Case study: a nanobody against a DUF4442 domain-containing protein

The target is a DUF4442 domain-containing protein from Actinomycetota, and the binder is a nanobody. Residues are numbered sequentially along each chain as shown, not by an antibody scheme.

Target sequence: MPNVDFDAIAKGMAMAVPFVGYLGIEIEEISAGEATVVLPRRNELTNHVGSQHAGALFTVAETASGAAFVAAFAVRMGDVTPLARSAEIEFLKIASGAITASAKLGVDAAEALAILDAEGKVEFPCEVELSDKSGTVVATATVGWHVRLKDPSPV

Starting nanobody: QVQLQESGGGLVQAGGSLRLSCAASGIIIEDFRVAWYRQTPGKQRERIAIIRLSGKIKYVDSVKGRFTISRDDAKNTMYLQMNSLIPEDTAVYYCNLGRNYLGGYEEFWGRGTQVTVSS

Structure prediction before any mutation:
């Protein structure tokens, strides 16, 4: 099986997306179908009451979902056309301080790849929990992924 | 002006303990990941412990179970508790602050404190 370098993927994503770098978002852990990404606390990211701006919260959730997806499909990225077709976020509590986004694909990565090979396409959600340093869930997000083979092979 | 000042180093017998402190001025450490590094003569500086932005803590295998990194953001200070010291722990120890910002990295270092473990 190909050896997936998750550290290289995390570094590549941080370098490739200027807005993520501008916000100071850090990818802390990444593996096939899972990612932990942190939105720092800074005055520039706060809303009018001093908590994290809703747009910054959405950005860290989206980044975490993308990291989990890229890690799961790393060996097939050249063969697929991926699309995040939808995203929703629910704000549950005041988000103070650094916020950790924990993303999990709603499908096993190996199973998703098998469905892709068998059917030429696969779709699945990615669930993201956003929590503060105390572990309190302050928001949740769901990203809907739709992935197709560029040239589905009959083999 | 940002300054990181280590203290608590010195000479200790094998099996002993030391607690290193690193006080920051001119910057608020709460917004940074904090780490301790060490360097022995002739070797590259090695990160031995880190508290990530999430609060998760990581150690290199050679110190895991013996060393404990901590931070007190109210006092703007980070710490390294070193127990069960062995001569191989002899090194200059440096505290470090780091964060990503504007597509680059912001990083600050202490001047280092010597730890010498005698047998």
């Amino acid at each position: 099986m190909p050896n997936v370098d998750f550290d290289a993927i995390a570094k590549g994503m941080a370098m490739a997306v200027p807005f993520v770098g501008y916000l100071g978002i850090e990818i802390e852990e990444i593996s096939a179908g899972e990612a932990t990404v942190v939105l720092p606390r800074r005055n520039e990211l706060t809303n009018h009451v001093g908590s994290q701006h809703a747009g910054a919260l959405f950005t860290v959730a989206e980044t975490a979902s993308g990291a989990a997806f890229v890690a799961a499909f790393a060996v097939r990225m050249g063969d697929v056309t991926p699309l995040a077709r939808s995203a929703e976020i629910e704000f549950l509590k005041i988000a103070s301080g650094a916020i950790t986004a924990s993303a999990k694909l709603g499908v096993d990565a190996a199973e998703a790849l098998a469905i892709l090979d068998a059917e030429g396409k696969v779709e699945f959600p990615c669930e993201v929990e956003l929590s503060d340093k105390s572990g309190t869930v302050v928001a949740t997000a769901t990203v809907g992924w739709h992935v197709r083979l560029k040239d589905p092979s009959p083999v | 002006q940002v300054q990181l000042q280590e203290s608590g180093g010195g000479l200790v017998q094998a099996g002993g303990s030391l607690r290193l402190s690193c006080a920051a001025s001119g910057i608020i450490i709460e917004d940074f990941r904090v780490a301790w590094y060490r360097q022995t003569p002739g070797k590259q500086r090695e990160r031995i412990a880190i508290i990530r932005l999430s609060g998760k803590i990581k150690y290199v295998d050679s110190v895991k179970g013996r060393f404990t990194i901590s931070r007190d953001d109210a006092k703007n200070t980070m710490y390294l508790q070193m127990n069960s010291l062995i001569p191989e722990d002899t090194a200059v120890y440096y505290c470090n602050l780091g964060r990503n910002y504007l597509g680059g990295y912001e990083e600050f270092w202490g001047r280092g404190t010597q730890v010498t473990v005698s047998s």

The structures and the outcomes described here are all computed predictions, and none has been tested at the bench.

The first step joined three swaps, p.Leu53Phe in CDR2 and p.Asn100Ser + p.Leu102Gly in CDR3. I'd call the trio a predicted loser for binding the target, plainly behind the starting design, which stayed the working design. Leu53 had packed on the target's Glu26 and Val38, with its backbone hydrogen-bonded to Glu28. Asn100 had packed on Gly24 and Glu26, and its backbone bonded to Glu26. Leu102 had lain against Tyr22 and shared a backbone-to-backbone hydrogen bond with Gly21. The model could not place the altered binder reliably, so its new contacts cannot be read and the blame cannot be divided.

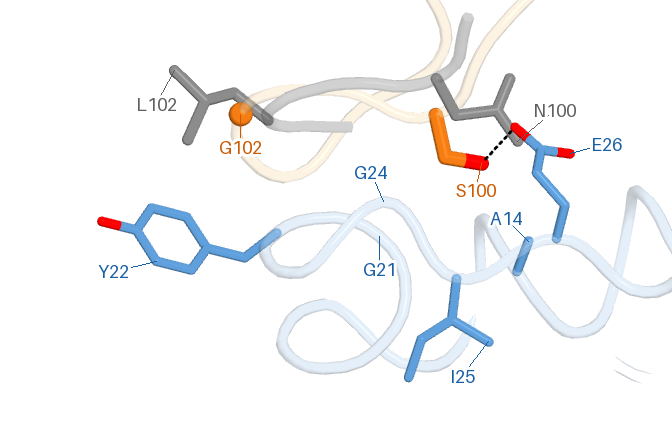
Close-up of p.Asn100Ser and p.Leu102Gly, with old side chains gray, new ones orange, and target residues Ala14, Gly21, Tyr22, Gly24, Ile25 and Glu26 blue. Each close-up shows one of several predicted models, with close polar atoms joined by dashes; the text counts only contacts that most of the models share.

The next step combined p.Arg52Leu + p.Leu53Ile in CDR2 with p.Tyr105Leu in CDR3. Computationally, the binder carrying all three was predicted to bind favorably compared with the working design, a plain gain, and it became the new working design. Arg52 had packed on the target's Glu28 and hydrogen-bonded to its backbone; Leu52 kept only the packing. Ile53 kept its backbone bond to Glu28 and packed on Val38 and Pro40 instead of Glu26 and Val38. Residue 105 had no steady target contact before or after. A compact nonpolar residue at 53 plausibly suits Val38 and Pro40, but the contacts explain the gain only in part, and no single swap can claim it.

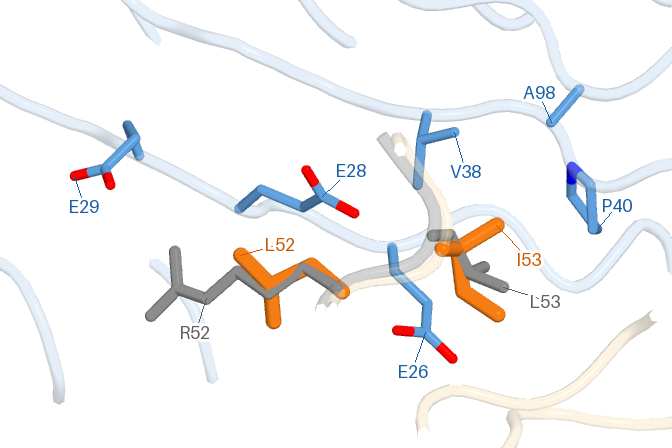
Close-up of p.Arg52Leu and p.Leu53Ile, with target residues Glu26, Glu28, Glu29, Val38, Pro40 and Ala98.

The third step was a single swap in CDR3, p.Asn100Val. The variant is annotated as affinity-enhancing by prediction, plainly ahead of the working design, and it was carried forward. Asn100 had packed on the target's Gly24 and Glu26, and its side chain had hydrogen-bonded to the backbone of Ile25. Val100 gave up that bond but packed on Ala10, Gly21, Gly24 and Glu26, while its backbone still bonded to Glu26. Elsewhere, the binder's Arg33 gained packing on Phe6 and a salt bridge with Asp7. The likely reason is that a small nonpolar side chain fits better than a polar one among alanine and glycine.

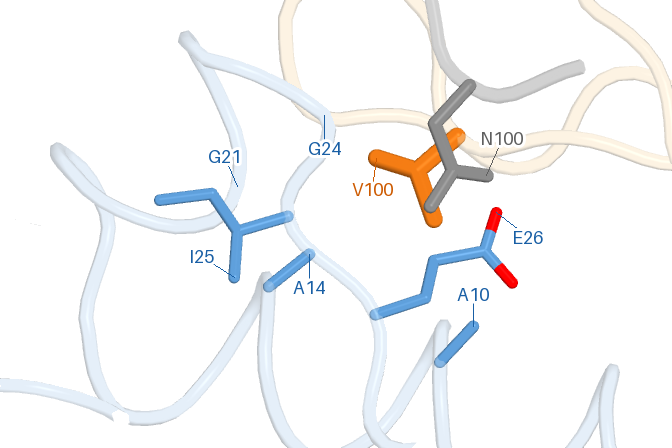
Close-up of p.Asn100Val, with target residues Ala10, Ala14, Gly21, Gly24, Ile25 and Glu26.

Next came p.Leu52Lys in CDR2 with p.Arg99Lys in CDR3. I'd call the pair a loser for binding the target, with a predicted drop that was large, so the working design was unchanged. Leu52 had packed on the target's Phe6 and Glu28, while Arg99 only grazed Glu26. No dependable placement emerged for the new side chains. Lysine could in principle attract Glu28, but its charge is probably a poor exchange for leucine's nonpolar contact with Phe6. The part played by p.Arg99Lys remains unknown.

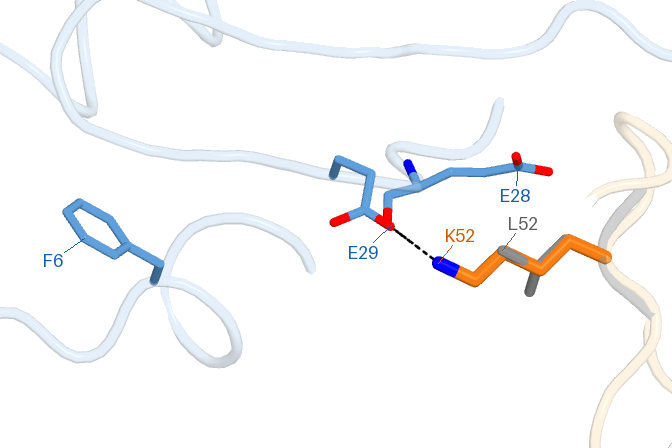
Close-up of p.Leu52Lys, with target residues Phe6, Glu28 and Glu29.

The fifth step put a long side chain where there had been none, p.Gly55Lys in CDR2. Computationally, the binder carrying it was predicted to bind unfavorably compared with the working design, by a plain margin, and the swap was dropped. Gly55 had been in slight contact with the target's Lys133, and Lys55 made no steady contact at all. In CDR1, Glu30 lost its salt bridge with Arg41, Asp31 its packing on Arg41, and Arg33 its packing on Phe6. One plausible cause is repulsion between the new lysine and Lys133, both positively charged.

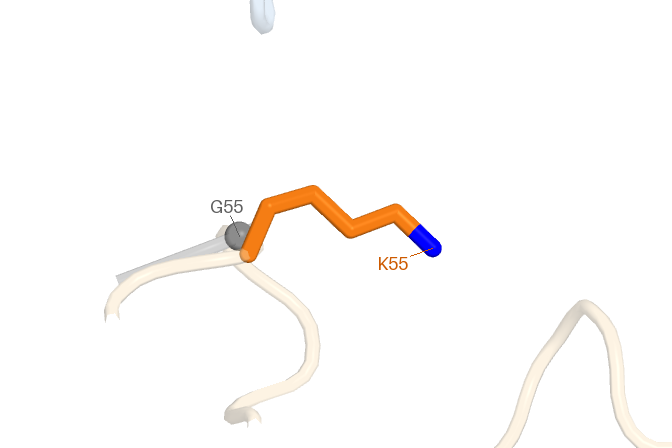
Close-up of p.Gly55Lys; no target residue lies close enough to be drawn.

The sixth step paired two CDR3 swaps, p.Leu102Gly + p.Glu106Gln. The double variant is annotated as affinity-enhancing by prediction, a plain improvement, and it became the working design. Leu102 had packed on the target's Tyr22, and Gly102 touched nothing steadily; residue 106 had no steady contact either way. The backbone bond between the binder's Gly103 and the target's Gly21 also disappeared. In return, Val100 gained a backbone hydrogen bond to Arg42, and Asp31 moved its salt bridge from Arg41 to Arg42, although Arg99 now sat near Arg42 with the same charge. These mixed changes do not clearly explain the gain, and the two swaps were not separated.

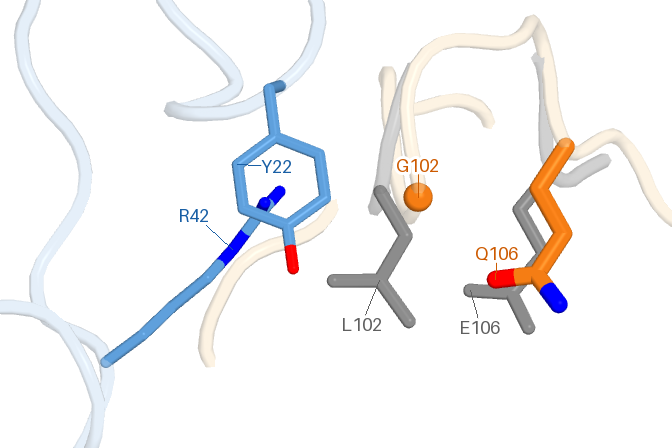
Close-up of p.Leu102Gly and p.Glu106Gln, with target residues Tyr22 and Arg42.

The next step joined p.Ser54Leu in CDR2 to p.Val100Ser in CDR3. I'd call the pair a loser for binding the target, with a large predicted fall, and the working design stood. Ser54 had hydrogen-bonded to the target's Glu28 through both backbone and side chain. Val100 had packed on Ala10, Gly21, Gly24 and Glu26, with backbone bonds to Glu26 and Arg42. The altered complex could not be modelled with confidence. Both swaps probably mismatch polarity, placing a nonpolar group beside Glu28 and a hydroxyl among small nonpolar neighbors, but their shares cannot be told apart.

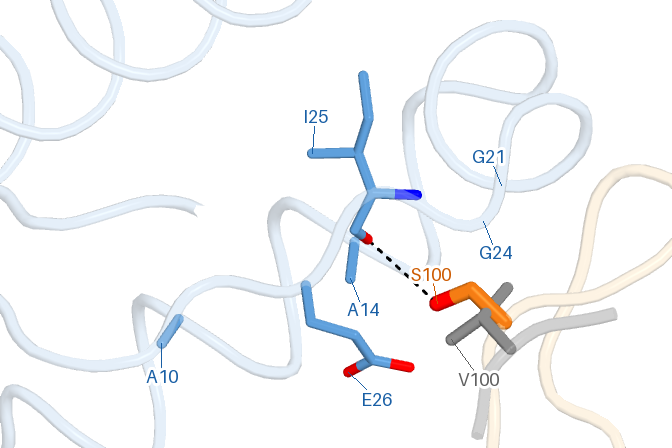
Close-up of p.Val100Ser, with target residues Ala10, Ala14, Gly21, Gly24, Ile25 and Glu26.

Step eight changed one residue in each loop: p.Arg33Tyr in CDR1, p.Ser54Thr in CDR2 and p.Leu105Asp in CDR3. Computationally, the binder carrying all three was predicted to bind unfavorably compared with the working design, and by a wide margin, so none was kept. Arg33 had formed salt bridges with the target's Asp7 and Glu26 and packed on Phe6. Ser54 had held Glu28, and Leu105 had come to pack on Asp7. The new arrangement was too uncertain to interpret. Removing a positive charge and adding a negative one near Asp7 would be expected to hurt, though the effect of threonine is hidden within the trio.

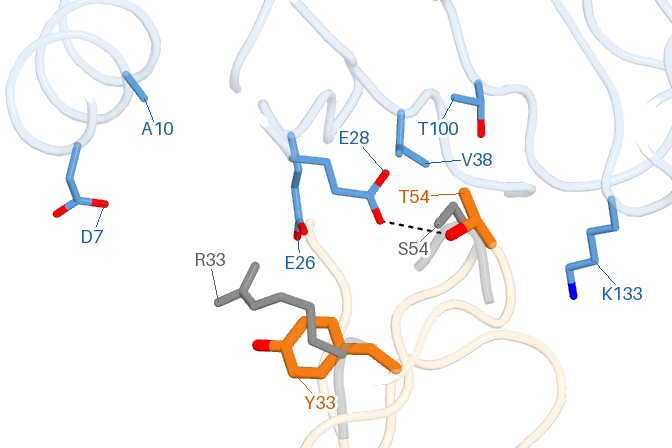
Close-up of p.Arg33Tyr and p.Ser54Thr, with target residues Asp7, Ala10, Glu26, Glu28, Val38, Thr100 and Lys133.

The ninth step tested the same CDR1 position alone with a charge-preserving swap, p.Arg33Lys. The variant is annotated as affinity-lowering by prediction, plainly behind the working design, and was not carried forward. Lys33 kept the salt bridge with the target's Glu26 and packed on it, but lost both the salt bridge with Asp7 and the packing on Phe6. Asp31 returned from Arg42 to Arg41, and the framework residue Arg47 lost its contacts with Val4 and Phe6. Arginine's larger charged group is probably better able than lysine's to serve two acidic residues at once.

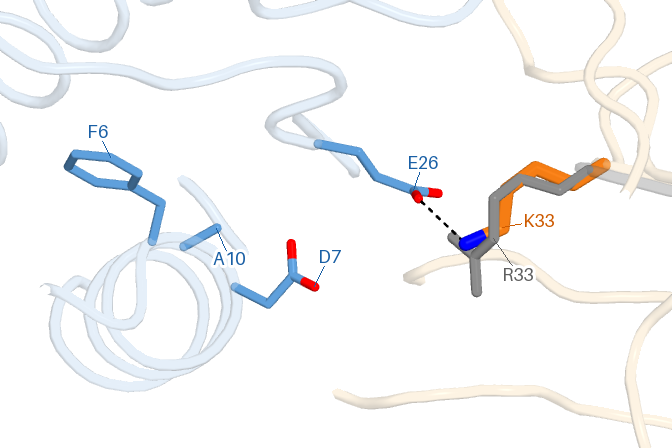
Close-up of p.Arg33Lys, with target residues Phe6, Asp7, Ala10 and Glu26.

Step ten returned to CDR3 with p.Val100Arg. I'd call it a loser for binding the target, a plain step down by prediction, and valine stayed in the working design. Arg100 still packed on the target's Gly24 and Glu26 and kept its backbone bond to Glu26, but it lost the packing on Ala10 and Gly21 and the backbone bond to Arg42. Arg33 also lost Phe6 and Asp7. Even with Glu26 nearby, a long charged side chain is probably too large and too polar for this spot.

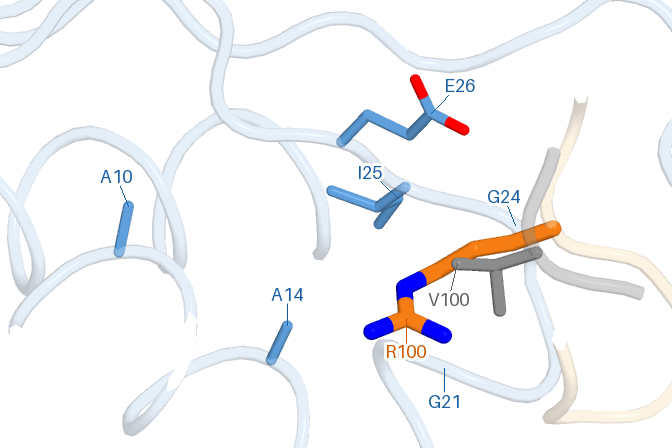
Close-up of p.Val100Arg, with target residues Ala10, Ala14, Gly21, Gly24, Ile25 and Glu26.

The following step combined p.Glu30His in CDR1, p.Ser54Arg in CDR2 and p.Arg99Gly in CDR3. Computationally, the binder carrying them was predicted to bind unfavorably compared with the working design, and the loss was large; all three were set aside. Glu30 had formed a salt bridge with the target's Arg41, Ser54 had hydrogen-bonded to Glu28, and Arg99 had sat near the like-charged Arg42. No trustworthy pose showed what replaced these contacts. Giving up glutamate's negative charge opposite Arg41 is a likely cost, but the three effects remain entangled.

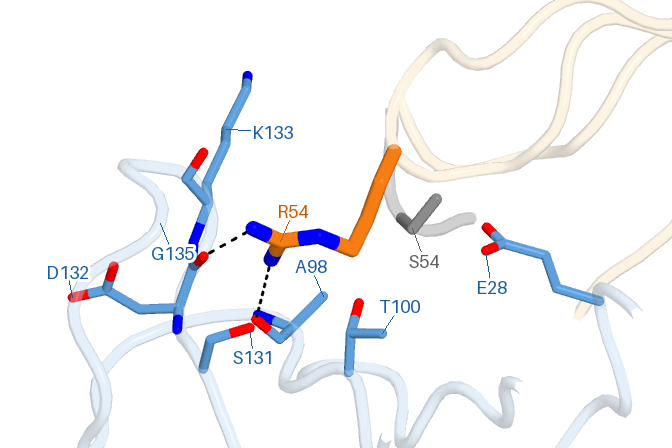
Close-up of p.Ser54Arg, with target residues Glu28, Ala98, Thr100, Ser131, Asp132, Lys133 and Gly135.

Step twelve stripped a side chain from CDR3, p.Tyr101Gly. The variant is annotated as affinity-lowering by prediction, with a large loss, and the working design kept its tyrosine. Tyr101 had packed on the target's Arg42, whereas Gly101 made only faint contact with Gly21 and Arg42. Asp31 switched its salt bridge from Arg42 to Arg41, Arg33 lost Phe6, and Arg47 lost its hydrogen bond to the backbone of Val4. The simplest inference is that glycine has no side chain with which to cover Arg42.

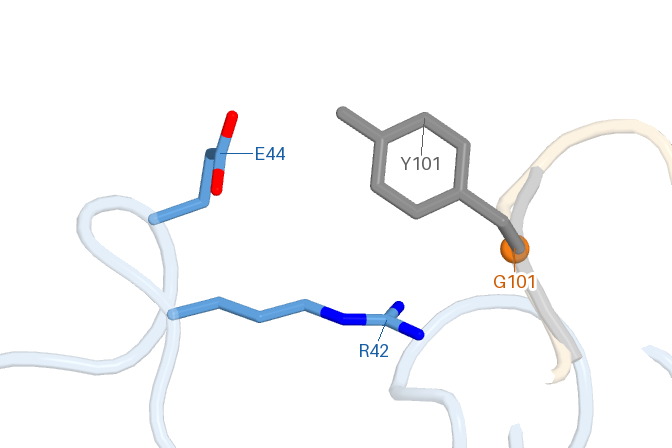
Close-up of p.Tyr101Gly, with target residues Arg42 and Glu44.

The next step placed an aromatic ring at residue 100 of CDR3, p.Val100Tyr. I'd call it a loser for binding the target, far below the working design by prediction, and it was not kept. Tyr100 packed on the target's Ala14 and Gly24, but the contacts with Ala10, Gly21 and Glu26 were gone, as were the backbone bonds to Glu26 and Arg42. Arg47 lost its contacts with Val4 and Phe6 as well. Tyrosine is probably too bulky for a site that valine fills.

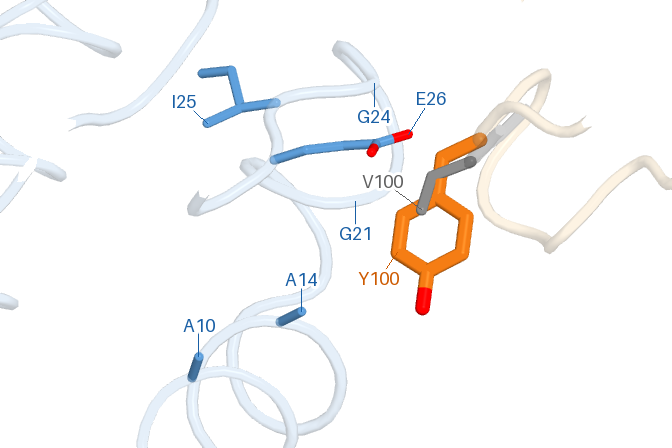
Close-up of p.Val100Tyr, with target residues Ala10, Ala14, Gly21, Gly24, Ile25 and Glu26.

Step fourteen exchanged one nonpolar residue for another in CDR2, p.Leu52Phe. Computationally, the binder carrying it was predicted to bind unfavorably compared with the working design, by a large margin, so leucine remained. Phe52 still packed on the target's Glu28 but lost Phe6, and the whole binder shifted on the target. Asp31 lost its salt bridge with Arg42, and Arg33 lost both Phe6 and Asp7. The larger ring probably does not fit the space that leucine occupies.

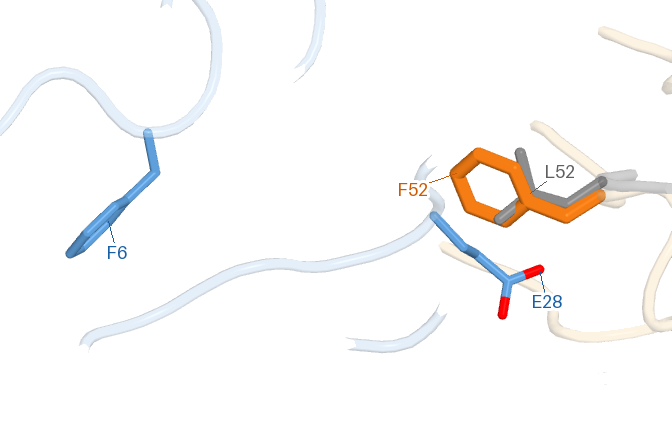
Close-up of p.Leu52Phe, with target residues Phe6 and Glu28.

Step fifteen was p.Asn96Arg, at the start of CDR3. The variant is annotated as affinity-enhancing by prediction, plainly ahead of the working design, and it was carried forward. Asn96 had made no steady contact with the target; Arg96 formed a salt bridge with Asp7. The probable reason is simple charge pairing, with a second arginine joining Arg33 beside that acid.

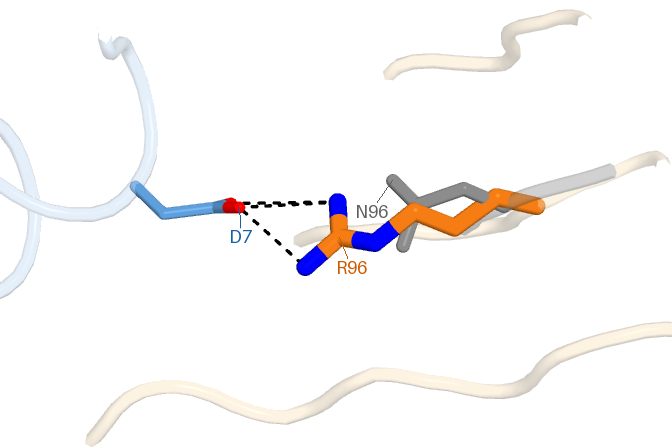
Close-up of p.Asn96Arg, with target residue Asp7.

Step sixteen paired p.Arg96Ile + p.Val100Tyr, both in CDR3. I'd call the pair a loser for binding the target, with a large predicted drop, and the working design was unchanged. Ile96 had no steady contact where Arg96 had bridged to the target's Asp7. Tyr100 packed on Ala14, Gly24 and Glu26 and kept its backbone bond to Glu26, but lost Ala10, Gly21 and the bond to Arg42. Arg33 lost Phe6 and Asp7 too. Isoleucine cannot pair with an acid, which probably contributed, as did Tyr100, already unfavorable when tested alone.

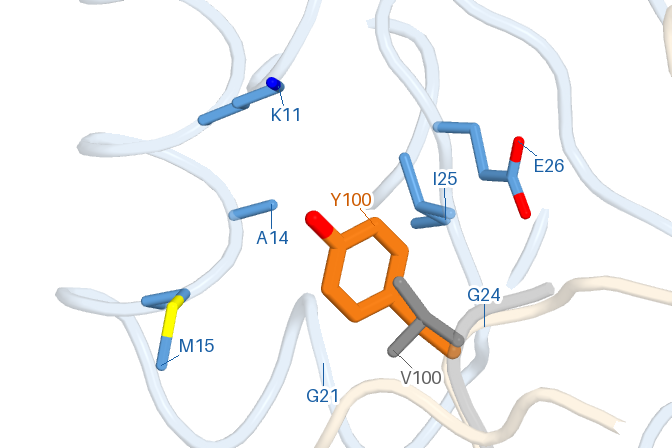
Close-up of p.Val100Tyr, made together with p.Arg96Ile, with target residues Lys11, Ala14, Met15, Gly21, Gly24, Ile25 and Glu26.

Step seventeen joined p.Arg33Leu in CDR1 to p.Tyr101His in CDR3. Computationally, the binder carrying both was predicted to bind unfavorably compared with the working design, again by a large margin, and neither was kept. Arg33 had bridged to the target's Asp7 and Glu26 and packed on Phe6; Tyr101 had lightly touched Arg42 and Glu44. The replacement contacts could not be resolved. Leucine's lack of charge between two acids is a likely part of the cost, while histidine's share is unknown.

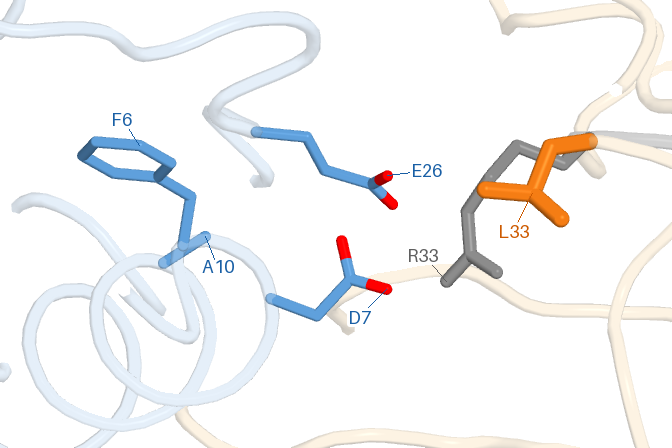
Close-up of p.Arg33Leu, with target residues Phe6, Asp7, Ala10 and Glu26.

The best design overall was therefore the one reached with p.Asn96Arg. It carries p.Arg52Leu + p.Leu53Ile + p.Asn96Arg + p.Asn100Val + p.Leu102Gly + p.Tyr105Leu + p.Glu106Gln, and its predicted advantage over the starting nanobody is large.

Final nanobody: QVQLQESGGGLVQAGGSLRLSCAASGIIIEDFRVAWYRQTPGKQRERIAIILISGKIKYVDSVKGRFTISRDDAKNTMYLQMNSLIPEDTAVYYCRLGRVYGGGLQEFWGRGTQVTVSS

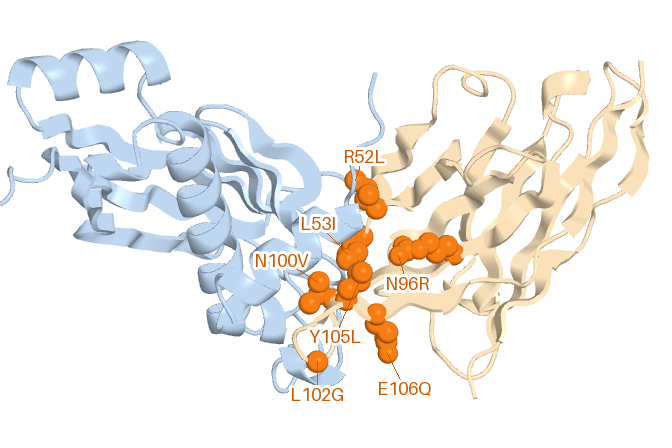
The whole final complex, with the target pale blue, the binder pale orange, and the side chains that differ from the start shown as orange spheres.

For this target, the predictions favor a binder that matches charge at the edges and keeps its nonpolar side chains compact. Arginine is favored at binder position 33, where it reaches the target's Asp7, Glu26 and Phe6; lysine alone was worse, and tyrosine and leucine failed in combinations. Arginine at 96 adds a second partner for Asp7. Acidic residues at 30 and 31 pair with Arg41 and Arg42, although Asp31 was never varied and Glu30 only within a losing trio.

Position 100 favors valine against Ala10, Gly21 and Gly24. Arginine and tyrosine each lost when tested alone, and serine appeared only in losing combinations. Position 52 favors leucine against Phe6 and Glu28: phenylalanine was much worse alone, and lysine failed in a pair. Isoleucine at 53 is compatible with Val38 and Pro40, but its own contribution was never isolated. Serine at 54 keeps its bonds to Glu28, and every replacement there came in a losing combination. Tyrosine is favored at 101, near Arg42, since glycine cost a great deal.

The predictions advise against lysine at 55, near Lys133, and give reason for caution about an acid at 105, near Asp7. Glycine at 102 is less settled, having appeared in one losing combination and one winning one.